Biochemist: The target is the ribosomal protein S18 acetylase RimI from Rhodobacterales: MILRPLTEADRAPLAELWFEGWTVAHAAICPPELVALRSRDDFRRRIDADPASFLVTGPPGAPEGFVRIVGAELDQVYVAPDRMGTGLAAPMMAAAEAEMAARGIRDAHLIATLGNDRAARFYERQGWRDTGIRRVEVGTSAGPFALDVRRFEKRLA

The starting nanobody, numbered sequentially along its chain, is: QVQLQESGGGLVQAGGSLRLSCAASGRTFSINNMGWFRQAPGKEREFVAAIILSEGLTKYVDSVKGRFTISRDNSKNTVYLEMNSLKPEDTAVYYCGADESSTYFSSNPEDYNYWGQGTQVTVSS

Structure prediction before any mutation:
Amino acid sequence: MILRPLTEADRAPLAELWFEGWTVAHAAICPPELVALRSRDDFRRRIDADPASFLVTGPPGAPEGFVRIVGAELDQVYVAPDRMGTGLAAPMMAAAEAEMAARGIRDAHLIATLGNDRAARFYERQGWRDTGIRRVEVGTSAGPFALDVRRFEKRLA
Amino acid sequence: QVQLQESGGGLVQAGGSLRLSCAASGRTFSINNMGWFRQAPGKEREFVAAIILSEGLTKYVDSVKGRFTISRDNSKNTVYLEMNSLKPEDTAVYYCGADESSTYFSSNPEDYNYWGQGTQVTVSS
Repeated sequence: MILRPLTEADRAPLAELWFEGWTVAHAAICPPELVALRSRDDFRRRIDADPASFLVTGPPGAPEGFVRIVGAELDQVYVAPDRMGTGLAAPMMAAAEAEMAARGIRDAHLIATLGNDRAARFYERQGWRDTGIRRVEVGTSAGPFALDVRRFEKRLA
Repeated sequence: QVQLQESGGGLVQAGGSLRLSCAASGRTFSINNMGWFRQAPGKEREFVAAIILSEGLTKYVDSVKGRFTISRDNSKNTVYLEMNSLKPEDTAVYYCGADESSTYFSSNPEDYNYWGQGTQVTVSS
């Protein structure tokens, strides 16, 4: 479905959606200290720090999913728990790619935590190419944190 | 194309302070990681500090922690390096770098796509 800009009414429910989605996907595959740092308050602060990077699907105040686009990176893709398995993720991904292309991004990338196999398979089905494993330092409220990730790339039309 | 321009370098006595600026122009929509590197004569370019522009998260080399602060302006097109308690060992050409990666840090100069021309910082004893 269509992606729209984040509104003030979205911020609290989006932080909860992001926290729940991230935790389900990562709690078993990430080091416990990273899981502890990715709190509800941390996700809210990240939304408040850069609200323009978020695009949302669903009515204002009742998000059904979102993407986060930062530069040439598709940083986040999440669907609300009650919308999982409904086929919403693919149209959201297509819309995010179209938005990146409209911004003039030709070479897009994303990273998925090593071990998040469901996300990796989804990205491959959407035409993203696995370019290998990287060790990166992600930012946290406690400073840089080293993490192994799969990098995916796509040439946008 | 992104162009980076550093300013604010100069000569300062040990214990003094300087503030460097780096302004990005051109197609800045794709950059999110900016950093400062420095190079003393005969040495390799060394990482000093980086900021993830979207979230304001920072990383520093250990030798400058507590003395240097990297920050960004509201437009996120300019970053600053406030350098306090300067030591002669801080003497170097300081370079601003930017890359098109987004939400994670790099301290490797080879990961940066764009560089400024550098600004000299000289700390006298």

Structural biologist: All structures and effects on binding here come from computer predictions, not measurements.

Biochemist: What does S102->F do in the binder's CDR3?

Structural biologist: It is predicted to impair binding. Serine lies against target V70 and E73 and hydrogen-bonds to E73. Phenylalanine, lacking the hydroxyl, only grazes target E73 and R151. Binder S101 gains a backbone hydrogen bond to target H109, but binder Y104 loses its bond to R151. The ring seems to disturb a polar patch.

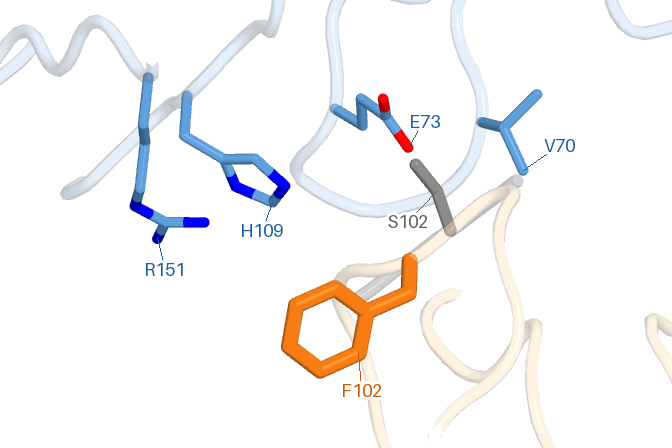
S102->F beside target V70, E73, H109 and R151, with the old side chain gray, the new one orange and target residues blue. In every panel, a dashed line is a polar contact in that particular model; the text goes by what most predictions agree on, which may be fewer bonds.

Biochemist: And E55->R, in CDR2?

Structural biologist: That mutant is far less likely to bind, by the model. Glutamate forms salt bridges with target R46 and R68, whereas with arginine no reliable pose emerges. A positive charge facing two arginines probably turns attraction into repulsion.

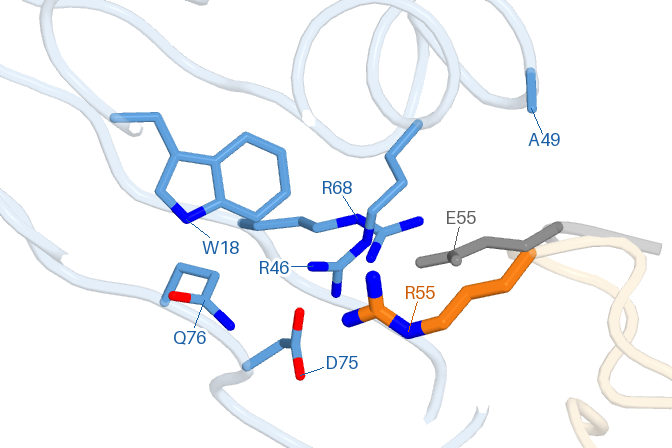
E55->R laid onto the earlier design's pose, near target R46, R68 and D75.

Biochemist: What about I52->A, in the same loop?

Structural biologist: The prediction is a large loss of binding. Isoleucine only brushes target G139, and alanine makes no consistent contact. Yet binder S102 loses its packing on target V70, and binder F105 its packing on target E137. The isoleucine's bulk may support the binding loops.

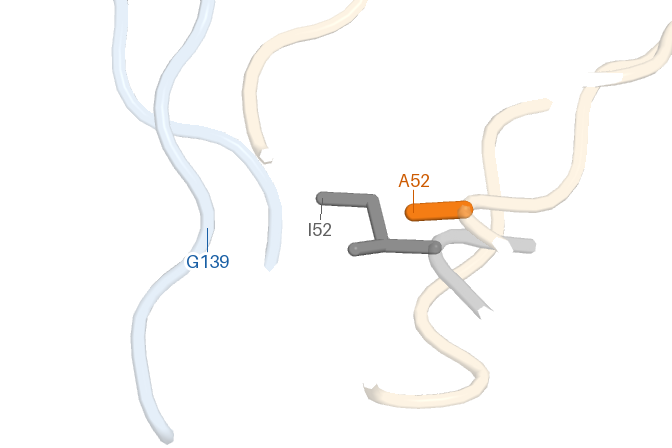
I52->A near target G139.

Biochemist: How does L57->D fare, also in CDR2?

Structural biologist: Predicted binding is essentially unchanged, so the starting design remains the incumbent. Both side chains rest on target G139, and aspartate adds a salt bridge to target R45. The cost of stripping water from a charge may cancel that gain.

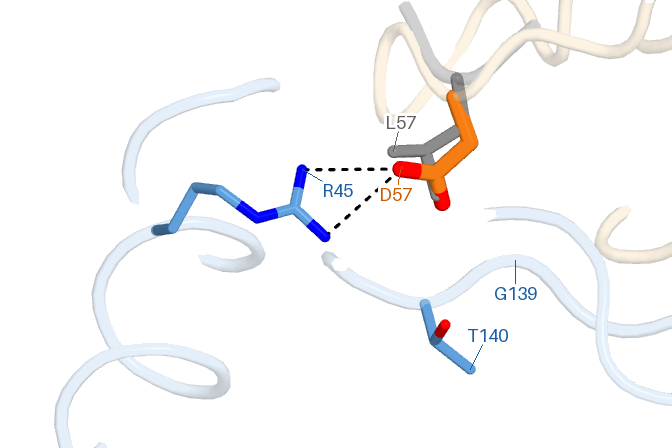
L57->D with target R45, G139 and T140.

Biochemist: What happens with F105->R in CDR3?

Structural biologist: It is predicted to impair binding severely. Phenylalanine shares a backbone-to-backbone hydrogen bond with target E137, on a strand, and packs against E137, V138 and P144. The arginine mutant cannot be placed with confidence. A flexible, charged side chain is probably a poor substitute on that largely nonpolar surface.

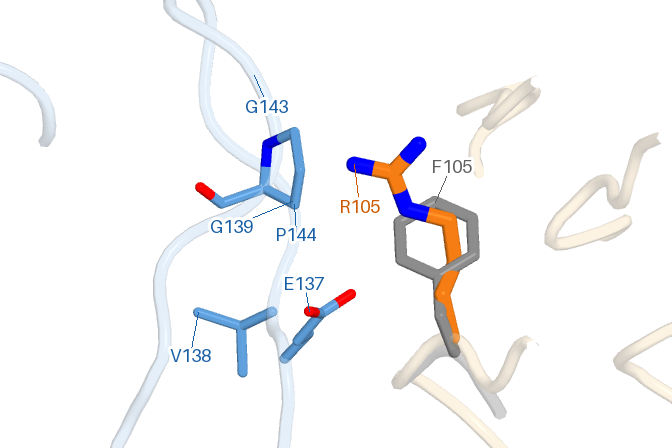
F105->R beside target E137, V138 and P144.

Biochemist: And S54->Y in CDR2?

Structural biologist: By the model, this mutant is less likely to bind. Serine sits against target D50; tyrosine keeps that contact and also reaches target V70. The contacts alone don't explain the decline.

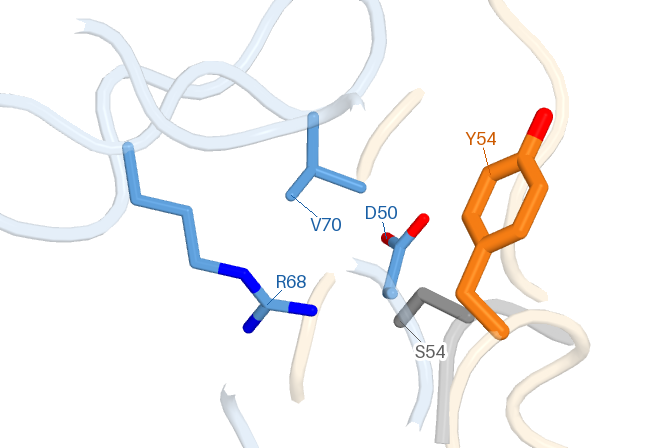
S54->Y with target D50, R68 and V70.

Biochemist: What does K59->I do, further along CDR2?

Structural biologist: The change is predicted to impair binding. Lysine packs on target E137 and P144 and forms a salt bridge with E137, while isoleucine retains only P144. Binder S102 and Y104 lose some packing, though Y104 now meets target E73, and binder E55 comes close to the like-charged target D75. The salt bridge may help hold the interface in register.

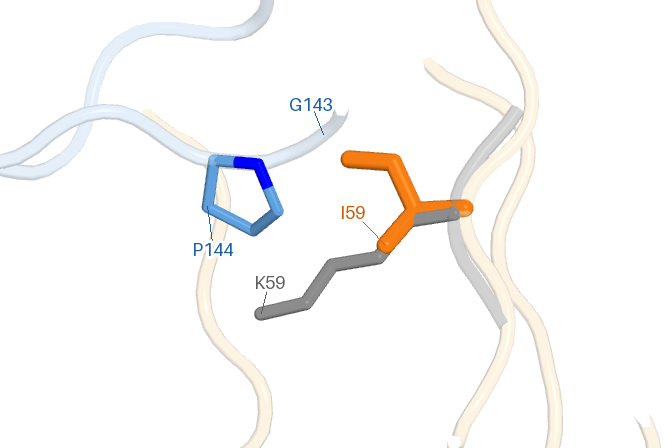
K59->I near target G143 and P144, with the old binder laid onto the new pose.

Biochemist: How about F105->H?

Structural biologist: Binding becomes much less likely in the model, which finds no dependable pose. Histidine is aromatic, but smaller and more polar than phenylalanine. A ring alone is apparently not enough against target V138 and P144.

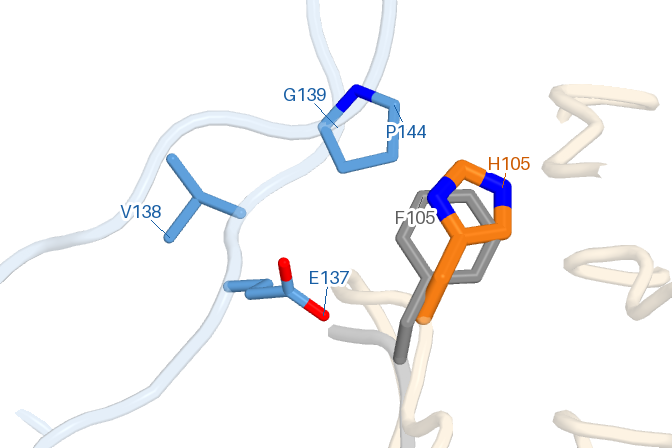
F105->H beside target E137, V138 and P144.

Biochemist: And L57->N?

Structural biologist: It is predicted to improve binding, and this mutant becomes the incumbent. Asparagine lies on target G139 as leucine does, while binder T103 loses its packing on target V70, so the contacts give no clear reason. Given the aspartate result, this spot may suit a side chain that is polar but uncharged.

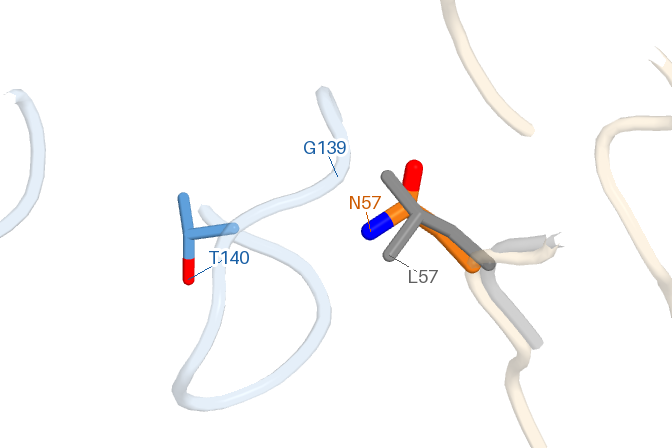
L57->N with target G139 and T140.

Biochemist: With N57 in place, what does F105->T do?

Structural biologist: The mutant is far less likely to bind than the incumbent, by the model, and its placement is uncertain. Threonine is probably too short to cover target V138 and P144. Like arginine and histidine, it could in principle keep the backbone bond to target E137, which suggests that the large hydrophobic side chain is what matters.

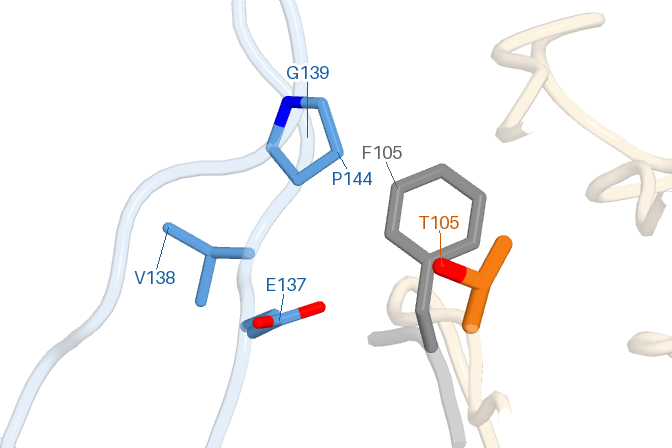
F105->T beside target E137, V138 and P144.

Biochemist: What about E55->T?

Structural biologist: This is predicted to impair binding sharply. The incumbent's glutamate packs against target R46 and R68 and pairs with both charges; threonine yields no trustworthy pose. Since threonine is neutral, simply removing the acid seems damaging, even without arginine's repulsion.

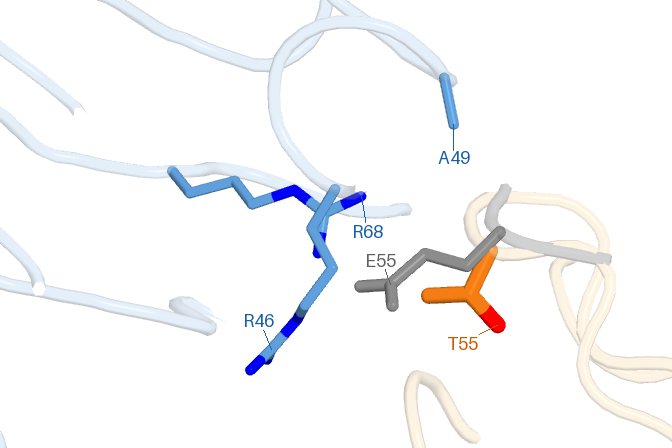
E55->T near target R46, A49 and R68.

Biochemist: And E55->Y?

Structural biologist: The model makes it less likely to bind, and the pose shifts. Tyrosine gives up both salt bridges, hydrogen-bonds to target R38 and D42, and lies against D42, R45, R46 and G139 through S141. Binder N57 and S101 gain contacts, but binder F29, N32 and S54 leave target I105, V70 and D50, respectively. The new contacts may soften the loss of the acid, but they don't seem to replace it.

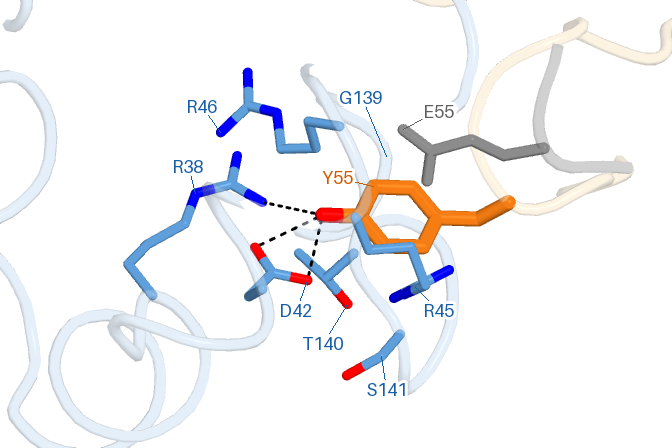
E55->Y among target R38, D42, R45, R46 and G139 through S141, with the old binder laid onto the new pose.

Biochemist: What does S30->L do in CDR1?

Structural biologist: The change is predicted to improve binding, making this the new incumbent, with N57 retained. Serine and leucine both just skim target G71, so the effect looks indirect. Binder S101 now packs on target A72, hydrogen-bonds to its backbone, and bonds through its own backbone to target H109. Meanwhile binder F29 leaves target I105, and binder S102 loses its V70 packing and a backbone bond to E73. Leucine may alter how the loops settle.

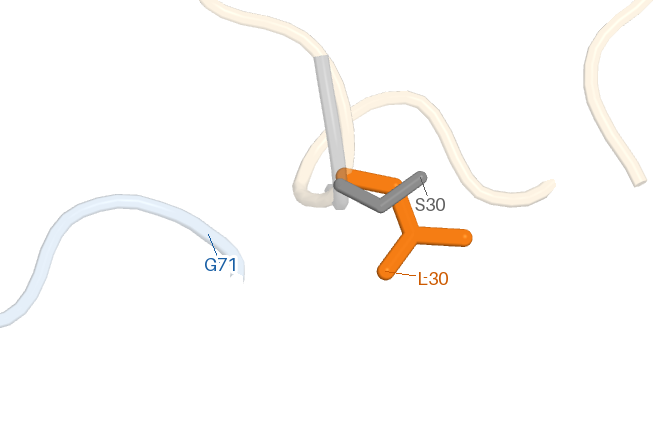
S30->L near target G71.

Biochemist: And N32->G in that loop?

Structural biologist: Predicted binding stays about level, so the incumbent stands. Asparagine packs on target V70, which glycine scarcely reaches, and binder S101 loses its hold on target A72. In exchange, binder R27 hydrogen-bonds to the backbone of target G104, and binder F29 and S54 meet target R103 and V70, respectively. The gains and losses appear to balance.

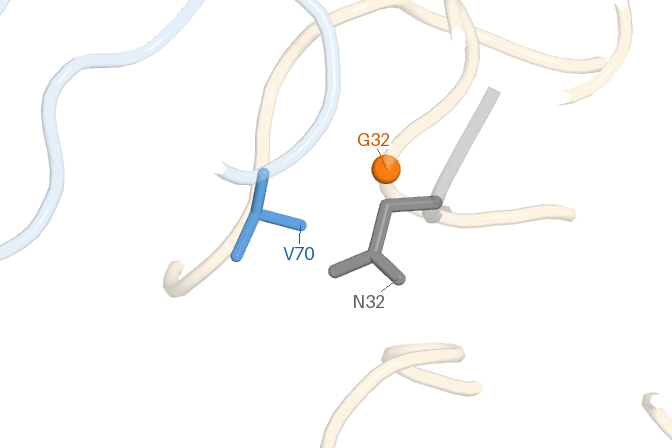
N32->G near target V70.

Biochemist: How does S101->V fare in CDR3?

Structural biologist: It leaves the nanobody less likely to bind, by the model. Valine keeps the packing on target A72 and the backbone bond to target H109, but has no hydroxyl to bond with the A72 backbone. That loss plausibly outweighs a new salt bridge between binder E55 and target R45.

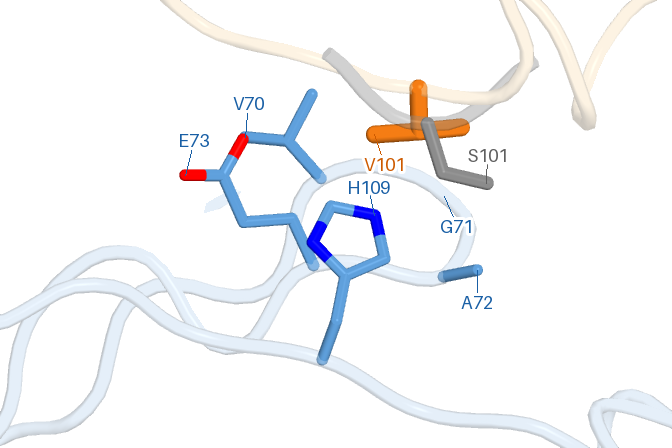
S101->V with target V70, A72, E73 and H109.

Biochemist: Which design comes out best overall?

Structural biologist: The one carrying S30->L/L57->N, which is predicted to bind far better than the start, with a confidently modelled interface. In that complex, binder N57 also hydrogen-bonds to the backbone of target T140, and binder R27 to that of target R103. Its sequence is: QVQLQESGGGLVQAGGSLRLSCAASGRTFLINNMGWFRQAPGKEREFVAAIILSEGNTKYVDSVKGRFTISRDNSKNTVYLEMNSLKPEDTAVYYCGADESSTYFSSNPEDYNYWGQGTQVTVSS

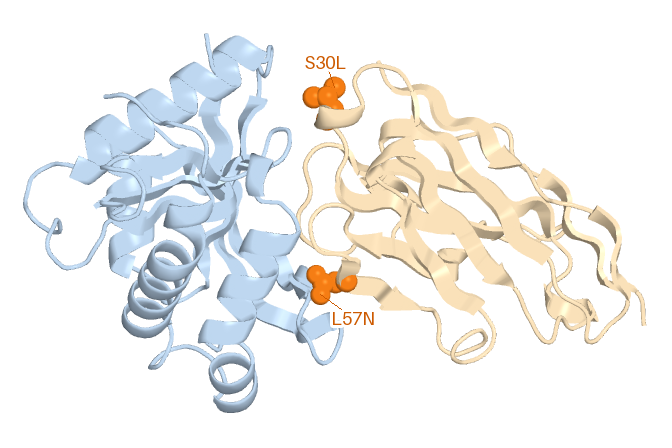
The whole final complex, with the target pale blue, the binder pale orange and the side chains changed by S30->L/L57->N as orange spheres.

Biochemist: So what does this target want from a binder?

Structural biologist: The predictions favor an acid at binder position 55, facing target R46 and R68, and a large hydrophobic ring at 105, against target V138 and P144. They also favor a positive charge at 59 for target E137, and small hydroxyl side chains at 101 and 102, near target A72 and E73. Binder T103 bonds to target E73 and D75, and binder Y104 to target R151, though neither position is tested by a change.

Around that core, the model prefers isoleucine's bulk at binder position 52, a neutral amide at 57 and leucine at 30, while 32 tolerates glycine. It argues against removing the charges at 55 and 59, putting polar side chains at 105, trimming 52, placing bulky rings at 54 or 102, or dropping the hydroxyl at 101.